# Which mutations suit a nanobody against a PAS domain-containing protein?

The target is a PAS domain-containing protein from Erythrobacteraceae.

Target sequence: MGDGGIDQGQLDRLFTSALEAAVARIEKDGHFFPLVFELRANGIIHNLAVLDLAPINGSEGVRERLAELLRPRAESGKIHAVAIVLHRPSEKAFCVQMRASNYSRDIEVPFSIGVEGLIRRRRRVTLGDFTAEQATNAIF

Starting nanobody, numbered sequentially along its chain: QLQLVESGGGLVQAGGSMRLSCAASGSIIGDTMGWHRQAPGKQRELVAAIYDRLTKYDDSVKGRFTISRDNTKNTVYLQMNSLKVEDTAVYYCARGNPLGGGELYWGQGTQVTVSS

Predicted starting complex, target first:
């Protein structure tokens, strides 16, 4: 796109990248630490390593810390959108927080885990019905 | 502008099988694709979605229907097995995430009629 703004197809691809990564981590490890994907100004989707967040009081602290890290990148125009993926094990779900200048929704992704294979037993994720809620945009 | 053309519909007896195809006029790599259906007098409903590798199915078709894609042919498929009279509907191919901010892009639809 030549307009410098967000392409709806790029937002869909960002969501898909986040969704696929979360499911892959759950199938491999049964859990994941927060994932962050950036849609950069050049159209490339980049997975940021979030290896060691400072001591944090629950999921609210993770959200605040990530917003502080990402906001300058958004303000400078280096990124056009982000997807933040948080695992909610007690709810058997994960949340994909999508943020762009004209889009701010939290997408809840319920799932269940089955076990597949008789000899090489592997986790298989089955996705439930997604729901979306409007969310405060602390990044853009 | 991406164009979506469905094919493969028709008349089939209950218990039978049918495969629908959705040919896109351009690349579908990275796009969310789906099949929806609309029975007479009913709202259009999601049947199946495919993201990249992940799939999602409506409970009424799970185990009987399989969505797949061939990115080299820009085509999405819906394999329908163990068809029931209740599966009778116009089936539409769609591009986009129904929960995203953008609009879904639709094909023209293909009729599937399941006779008892």
């Amino acid at each position: 796109m030549g307009d410098g703004g967000i392409d709806q197809g790029q937002l869909d691809r960002l969501f898909t990248s986040a969704l696929e990564a979360a499911v892959a981590r759950i199938e491999k490890d049964g859990h994941f630490f927060p994932l962050v994907f950036e849609l950069r100004a050049n159209g490339i989707i980049h997975n940021l390593a979030v290896l060691d967040l400072a001591p944090i009081n629950g999921s609210e602290g993770v959200r605040e810390r990530l917003a502080e890290l990402l906001r300058p990148r958004a303000e400078s125009g280096k990124i056009h959108a982000v997807a933040i993926v948080l695992h909610r094990p007690s709810e058997k779900a994960f949340c994909v927080q999508m943020r762009a200048s004209n889009y701010s929704r939290d997408i809840e992704v319920p799932f269940s885990i089955g076990v597949e294979g008789l000899i090489r037993r592997r986790r298989r994720v089955t996705l439930g019905d997604f729901t979306a809620e409007q969310a405060t945009n602390a990044i853009f | 502008q991406l164009q979506l053309v469905e094919s493969g519909g028709g008349l089939v007896q209950a218990g039978g099988s049918m495969r629908l195809s959705c040919a896109a006029s351009g690349s579908i790599i990275g796009d969310t694709m789906g099949w929806h259906r609309q029975a007479p007098g009913k709202q259009r409903e999601l049947v199946a979605a495919i993201y990249d590798r992940l799939t999602k199915y409506d409970d009424s078709v799970k185990g009987r229907f399989t969505i797949s894609r061939d990115n080299t042919k820009n085509t999405v498929y819906l394999q329908m097995n163990s068809l029931k009279v209740e599966d009778t509907a116009v089936y539409y191919c769609a591009r986009g995430n129904p929960l995203g901010g953008g609009e879904l892009y639709w094909g023209q639809g293909t009729q599937v009629t399941v006779s008892s």

Every structure and every effect on binding below is a computational prediction, not a measurement.

## Candidate 1: Arg53Ser, Lys56Arg and Asn97Pro

True or false: together, Arg53Ser, Lys56Arg and Asn97Pro make the nanobody a weaker binder than the starting design, our reference.

Result: True, predicted binding weakens, and the reference stays.

In the reference, binder Arg53 forms salt bridges with target Glu20 and Glu27, binder Lys56 pairs with target Asp129, and binder Asn97 rests against target Phe15. The variant cannot be placed with confidence. Serine gives up a charge facing an acidic patch, which may matter, but the three effects cannot be separated.

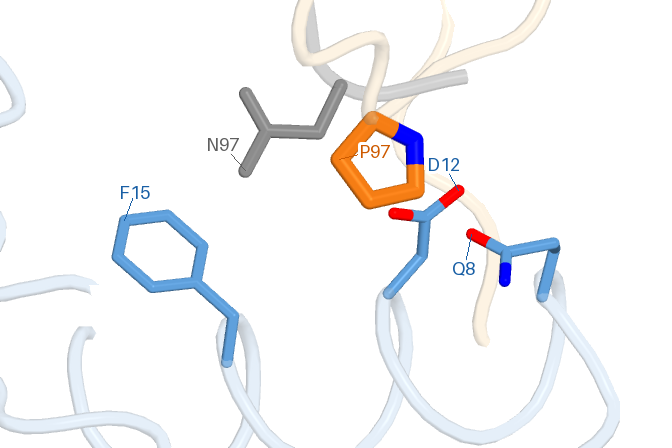
Asn97Pro, laid onto the reference pose near target Gln8, Asp12 and Phe15, with the old side chain gray, the new one orange and target residues blue. These views use one predicted model apiece and draw its polar contacts as dashes; only those that persist from model to model count as bonds in the text.

## Candidate 2: Asp31Tyr, Leu54Phe and Gly102Lys

In which direction, if any, does binding move with Asp31Tyr, Leu54Phe and Gly102Lys?

Result: Downward. Predicted binding deteriorates, and we keep the reference.

Binder Asp31 in CDR1 has a salt bridge to target Arg13, which tyrosine cannot make. Binder Leu54 lies against the target's helical Leu19, Glu20 and Val23, while binder Gly102 grazes target Gln8. All three mutations add bulk, but without a reliable pose we cannot tell whether crowding or the lost charge is responsible.

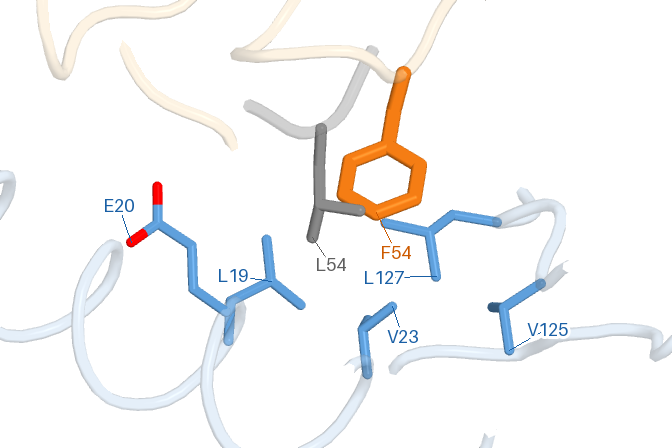
Leu54Phe beside target Leu19, Glu20, Val23, Val125 and Leu127.

## Candidate 3: Arg53Tyr and Leu99Lys

Are Arg53Tyr and Leu99Lys predicted to strengthen or weaken binding?

Result: They are predicted to weaken it, so neither is kept.

Tyrosine cannot reproduce the salt bridges from binder Arg53 to target Glu20 and Glu27. In CDR3, lysine puts a charge where binder Leu99 meets the nonpolar ring of target Phe130. Either could be costly, though the variant's own contacts remain uncertain.

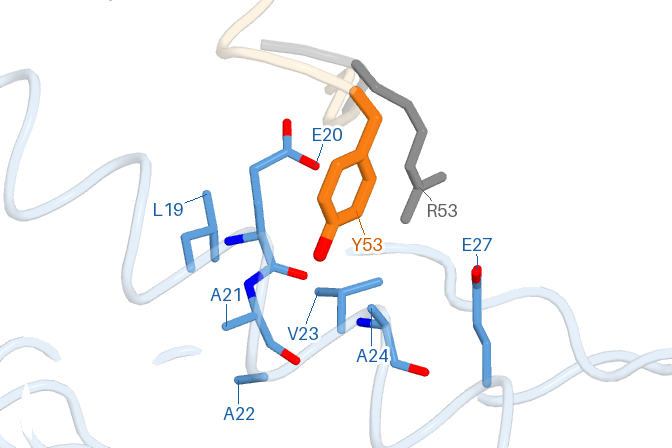
Arg53Tyr, laid onto the reference pose near target Glu20, Val23 and Glu27.

## Candidate 4: Lys56Arg

Relative to the reference, would you expect Lys56Arg alone to raise or lower binding?

Result: Lower it, according to the prediction. The reference stands.

Binder Lys56 in CDR2 pairs with target Asp129 and leans on target Phe130. Arginine keeps the charge, yet no dependable pose emerges. Perhaps its broader, flat tip fits poorly against this target loop as the binder currently sits.

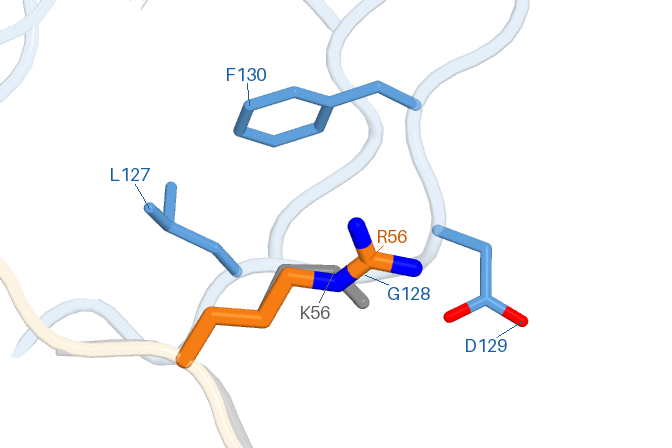
Lys56Arg, laid onto the reference pose near target Leu127, Gly128, Asp129 and Phe130.

## Candidate 5: Gly96Lys and Gly102Asn

Help me check this one: is the version with Gly96Lys and Gly102Asn a better binder than the reference?

Result: Yes, it is predicted to be far better, and it becomes the reference.

The two CDR3 glycines only brush target Asp12 and Gln8. Now binder Lys96 hydrogen-bonds to the backbone of target Phe130, and binder Asn102 to that of target Ala132. These bonds plausibly anchor CDR3, although neither mutation can take the credit alone.

The pose also shifts. Binder Tyr51 gains a hydrogen bond to target Thr16, and binder Leu54 and Lys56 settle against target Leu127 and Thr126, respectively. In exchange, binder Asp31 loses its salt bridge to target Arg13, and binder Asp52 its packing and backbone hydrogen bond with target Glu20.

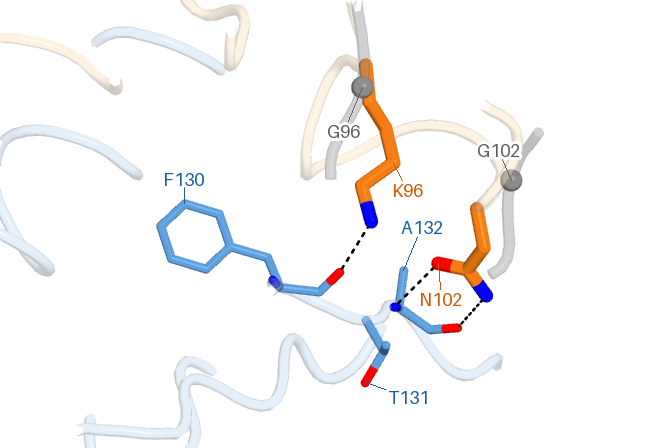
Gly96Lys and Gly102Asn near target Phe130, Thr131 and Ala132, with the old binder laid onto the new pose.

## Candidate 6: Glu103Tyr

Which better describes the Glu103Tyr variant: stronger than the reference, or weaker?

Result: Much weaker, as modelled. Glutamate stays.

Binder Glu103 in CDR3 has no lasting contact with the target, and the variant's placement is uncertain, so contacts do not explain this result. An effect on the loop's shape or charge is possible.

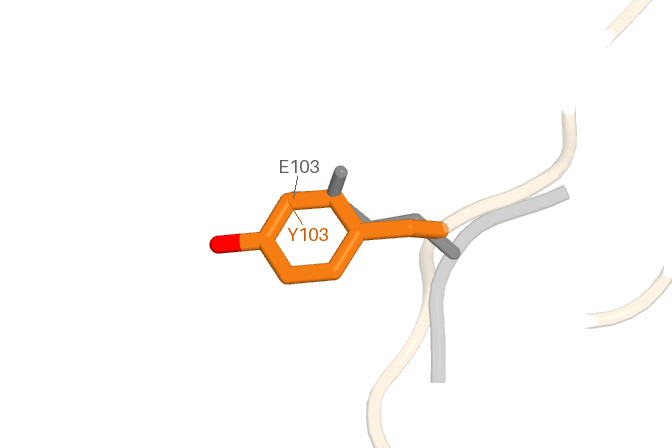
Glu103Tyr, laid onto the reference pose, with no target residue close enough to draw.

## Candidate 7: Tyr51His and Leu54Gln

True or false: Tyr51His with Leu54Gln makes the nanobody a weaker binder.

Result: True, predicted binding becomes far weaker, and both are dropped.

Binder Tyr51 nestles against target Phe15, Leu19 and Phe130 while hydrogen-bonding to target Thr16. Binder Leu54 covers target Val23 and Leu127. Histidine and glutamine probably suit this largely hydrophobic surface less well, though there is no trustworthy pose to confirm it.

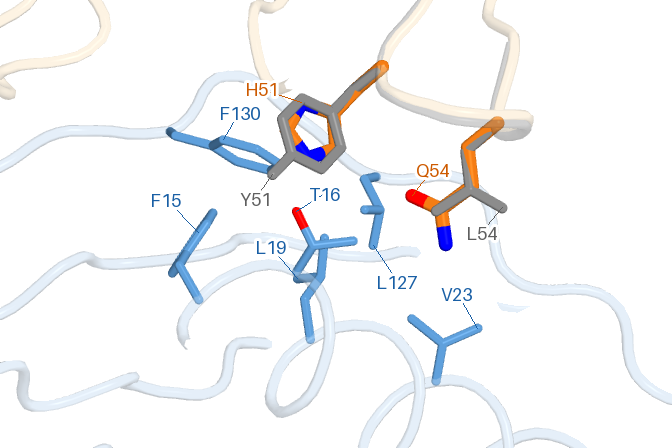
Tyr51His and Leu54Gln, laid onto the reference pose near target Phe15, Thr16, Leu19, Val23, Leu127 and Phe130.

## Candidate 8: Tyr51Ser and Gly101Gln

Which way does binding move with Tyr51Ser and Gly101Gln?

Result: Sharply downward in the prediction. The reference is unchanged.

Serine keeps a hydroxyl but lacks the ring with which binder Tyr51 reaches target Phe15, Leu19 and Phe130. Binder Gly101 only skims target Arg105, but replacing it could restrict how CDR3 bends. The variant has no well-defined placement, so both explanations remain inferences.

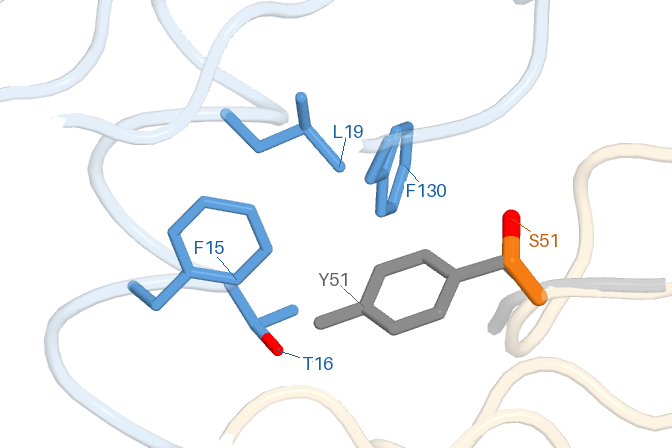
Tyr51Ser, laid onto the reference pose near target Phe15, Thr16, Leu19 and Phe130.

## Candidate 9: Ile29Ser and Gly100Leu

Is the variant with Ile29Ser and Gly100Leu predicted to strengthen or weaken binding?

Result: It is predicted to strengthen it, and both mutations join the reference.

Binder position 100 keeps its backbone hydrogen bond to target Arg105, and the leucine adds packing against target Gln8. Binder Ile29 has only a marginal contact with target Asp12, and serine makes no steady one. The added packing may explain the gain, but it is not tested separately.

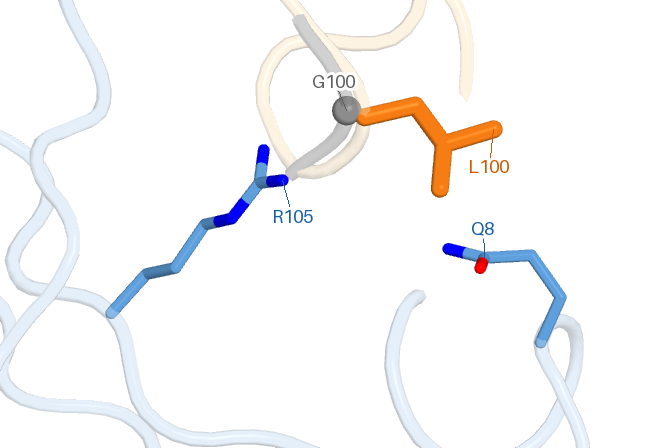
Gly100Leu beside target Gln8 and Arg105.

## Candidate 10: Asp52His and Thr55Tyr

Would you expect Asp52His and Thr55Tyr to raise or lower binding relative to the reference?

Result: Lower it greatly, the prediction says. Neither is kept.

Binder Asp52 touches target Thr16 and sits near the like charge of target Glu20. Histidine removes that negative charge and adds a hydrogen bond to Thr16. Binder Thr55 hardly reaches target Thr126, whereas tyrosine lies against target Arg124 and hydrogen-bonds to it. Elsewhere, target Asp12 gains packing from binder Leu99 but loses its hydrogen bond with binder Asn97. These mostly attractive changes do not explain so large a drop.

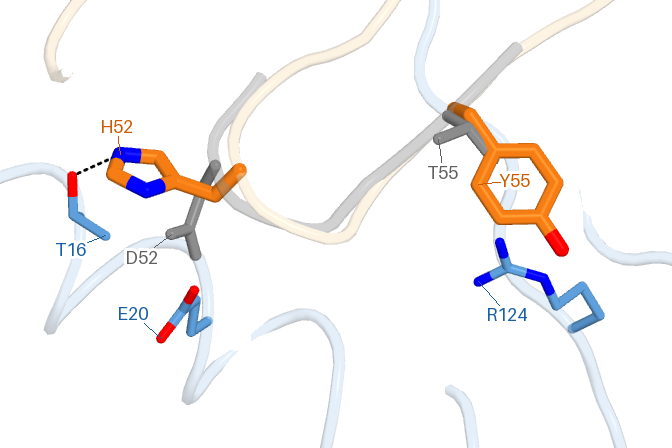
Asp52His and Thr55Tyr beside target Thr16, Glu20 and Arg124.

## Candidate 11: Thr32Met and Asn102Leu

Check this with me: do Thr32Met and Asn102Leu give a better binder than the reference?

Result: No, it is predicted to be far poorer, and we set it aside.

Binder Asn102 rests on target Thr131 and hydrogen-bonds to the backbone of target Ala132. Leucine is similar in size, but its side chain cannot make that bond. Binder Thr32 just brushes target Phe130, where methionine might crowd the interface. With the new pose unresolved, either could be responsible.

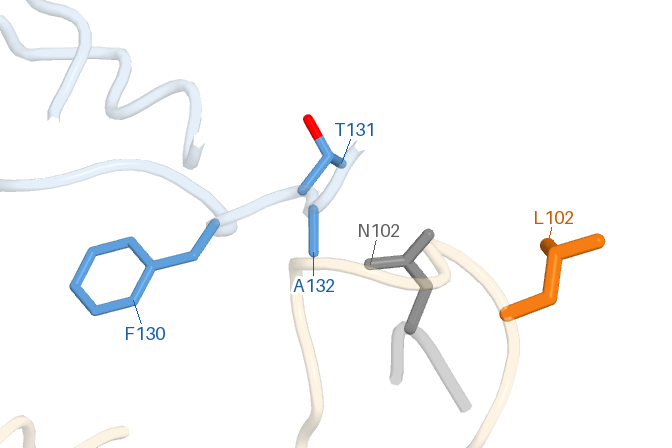
Asn102Leu, laid onto the reference pose near target Phe130, Thr131 and Ala132.

## Candidate 12: Lys56Arg

Which better describes Lys56Arg made on the present reference: a stronger binder, or a weaker one?

Result: A stronger one, as computed. It becomes the reference.

Here binder Lys56 lies against target Thr126. Arginine keeps that contact, reaches target Gly128 and hydrogen-bonds to the backbone of target Leu127. Salt bridges also appear between binder Arg53 and target Glu20, and between binder Lys96 and target Asp129.

Why does candidate 4 go the other way? The pose has since shifted, and position 56 probably now faces backbone that arginine's hydrogen-bond donors can use. A mutation's effect depends on its surroundings.

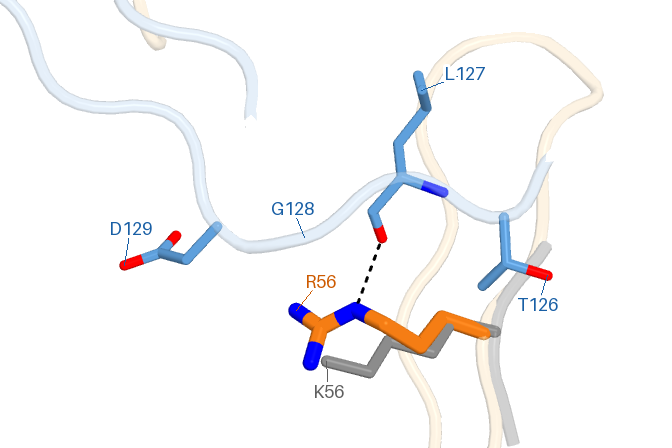
Lys56Arg beside target Thr126, Leu127, Gly128 and Asp129.

## Candidate 13: Tyr51Leu and Gly101Ser

True or false: Tyr51Leu with Gly101Ser weakens binding.

Result: True, predicted binding is weaker, so the reference holds.

Binder Leu51 touches target Thr16 and Phe130 but loses tyrosine's hydrogen bond and its packing with target Phe15 and Leu19. Binder Ser101, like glycine, only skims target Arg105. Among other adjustments, target Asp129 switches from binder Lys96 to Arg56, and binder Leu54 trades target Leu127 for Leu19. Hydrophobicity alone seems insufficient at position 51, although the serine may contribute.

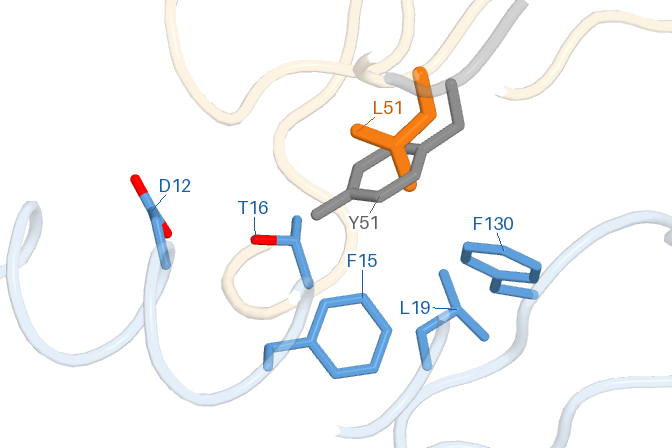
Tyr51Leu beside target Asp12, Phe15, Thr16, Leu19 and Phe130.

## Candidate 14: Arg56Tyr

In which direction does Arg56Tyr move binding?

Result: Steeply downward, as modelled. Arginine stays.

Tyrosine rests against target Leu127 but gives up arginine's hydrogen bond to that residue's backbone, along with its packing against target Thr126 and Gly128. Binder Leu54 gains contact with target Leu19, apparently too little to compensate. In this pose, the site seems to prefer a long, positively charged hydrogen-bond donor to a ring.

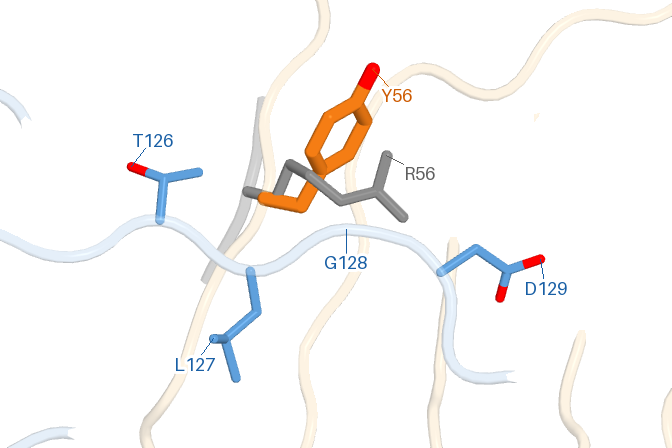
Arg56Tyr beside target Thr126, Leu127, Gly128 and Asp129.

## Candidate 15: Gly30Ala, Leu54Tyr and Asn97Pro

Are Gly30Ala, Leu54Tyr and Asn97Pro predicted to strengthen or weaken binding?

Result: They are predicted to strengthen it, and all three are kept.

Binder Tyr54 retains leucine's contacts with target Val23 and Leu127 and extends to target Leu19 and Glu20. Binder Ala30 sits against target Asp12, which glycine only grazed, while binder Pro97 gives up asparagine's hydrogen bond to it. Elsewhere, binder Arg56 gains a hydrogen bond to the backbone of target Gly128, and binder Leu100 leaves target Gln8.

Broader packing may outweigh the losses, but no mutation is isolated. Looking back at candidates 1 and 2, neither proline at 97 nor a ring at 54 rules out a predicted gain.

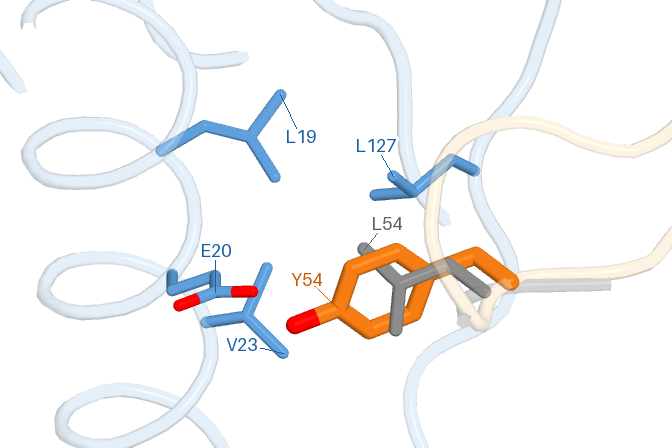
Leu54Tyr beside target Leu19, Glu20, Val23 and Leu127.

## What does this target want from a binder?

Candidate 15 is the best of the series, with a confidently modelled interface and far better predicted binding than the start. It carries Ile29Ser, Gly30Ala, Leu54Tyr, Lys56Arg, Gly96Lys, Asn97Pro, Gly100Leu and Gly102Asn.

Final sequence: QLQLVESGGGLVQAGGSMRLSCAASGSISADTMGWHRQAPGKQRELVAAIYDRYTRYDDSVKGRFTISRDNTKNTVYLQMNSLKVEDTAVYYCARKPPLLGNELYWGQGTQVTVSS

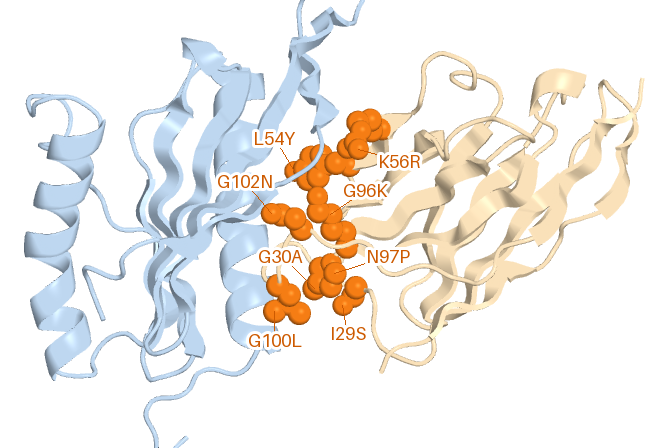
The whole final complex, with the target pale blue, the binder pale orange and side chains that differ from the start as orange spheres.

The predictions favor covering the target's hydrophobic surface with aromatic and nonpolar side chains. Binder Tyr51 meets target Phe15, Leu19 and Phe130, and binder Tyr54 spans target Leu19, Val23 and Leu127. In CDR3, Pro98 lies against target Phe15 and Phe130, while binder Leu99 fits among target Leu11, Phe15, Met98, Tyr103 and Ile107.

Around that core, they favor hydrogen bonds to the target's backbone, made by binder Arg56, Lys96 and Asn102. They also favor positive charges at binder positions 53 and 96, facing target Glu20 and Asp129.

They disfavor tyrosine at binder positions 56 and 103. Less certainly, because these mutations come in groups, they disfavor shrinking binder Tyr51, neutralizing Arg53, putting a charge at Leu99 or making Asn102 nonpolar. Added contacts alone do not ensure better predicted binding, so judge each side chain in the pose it will occupy.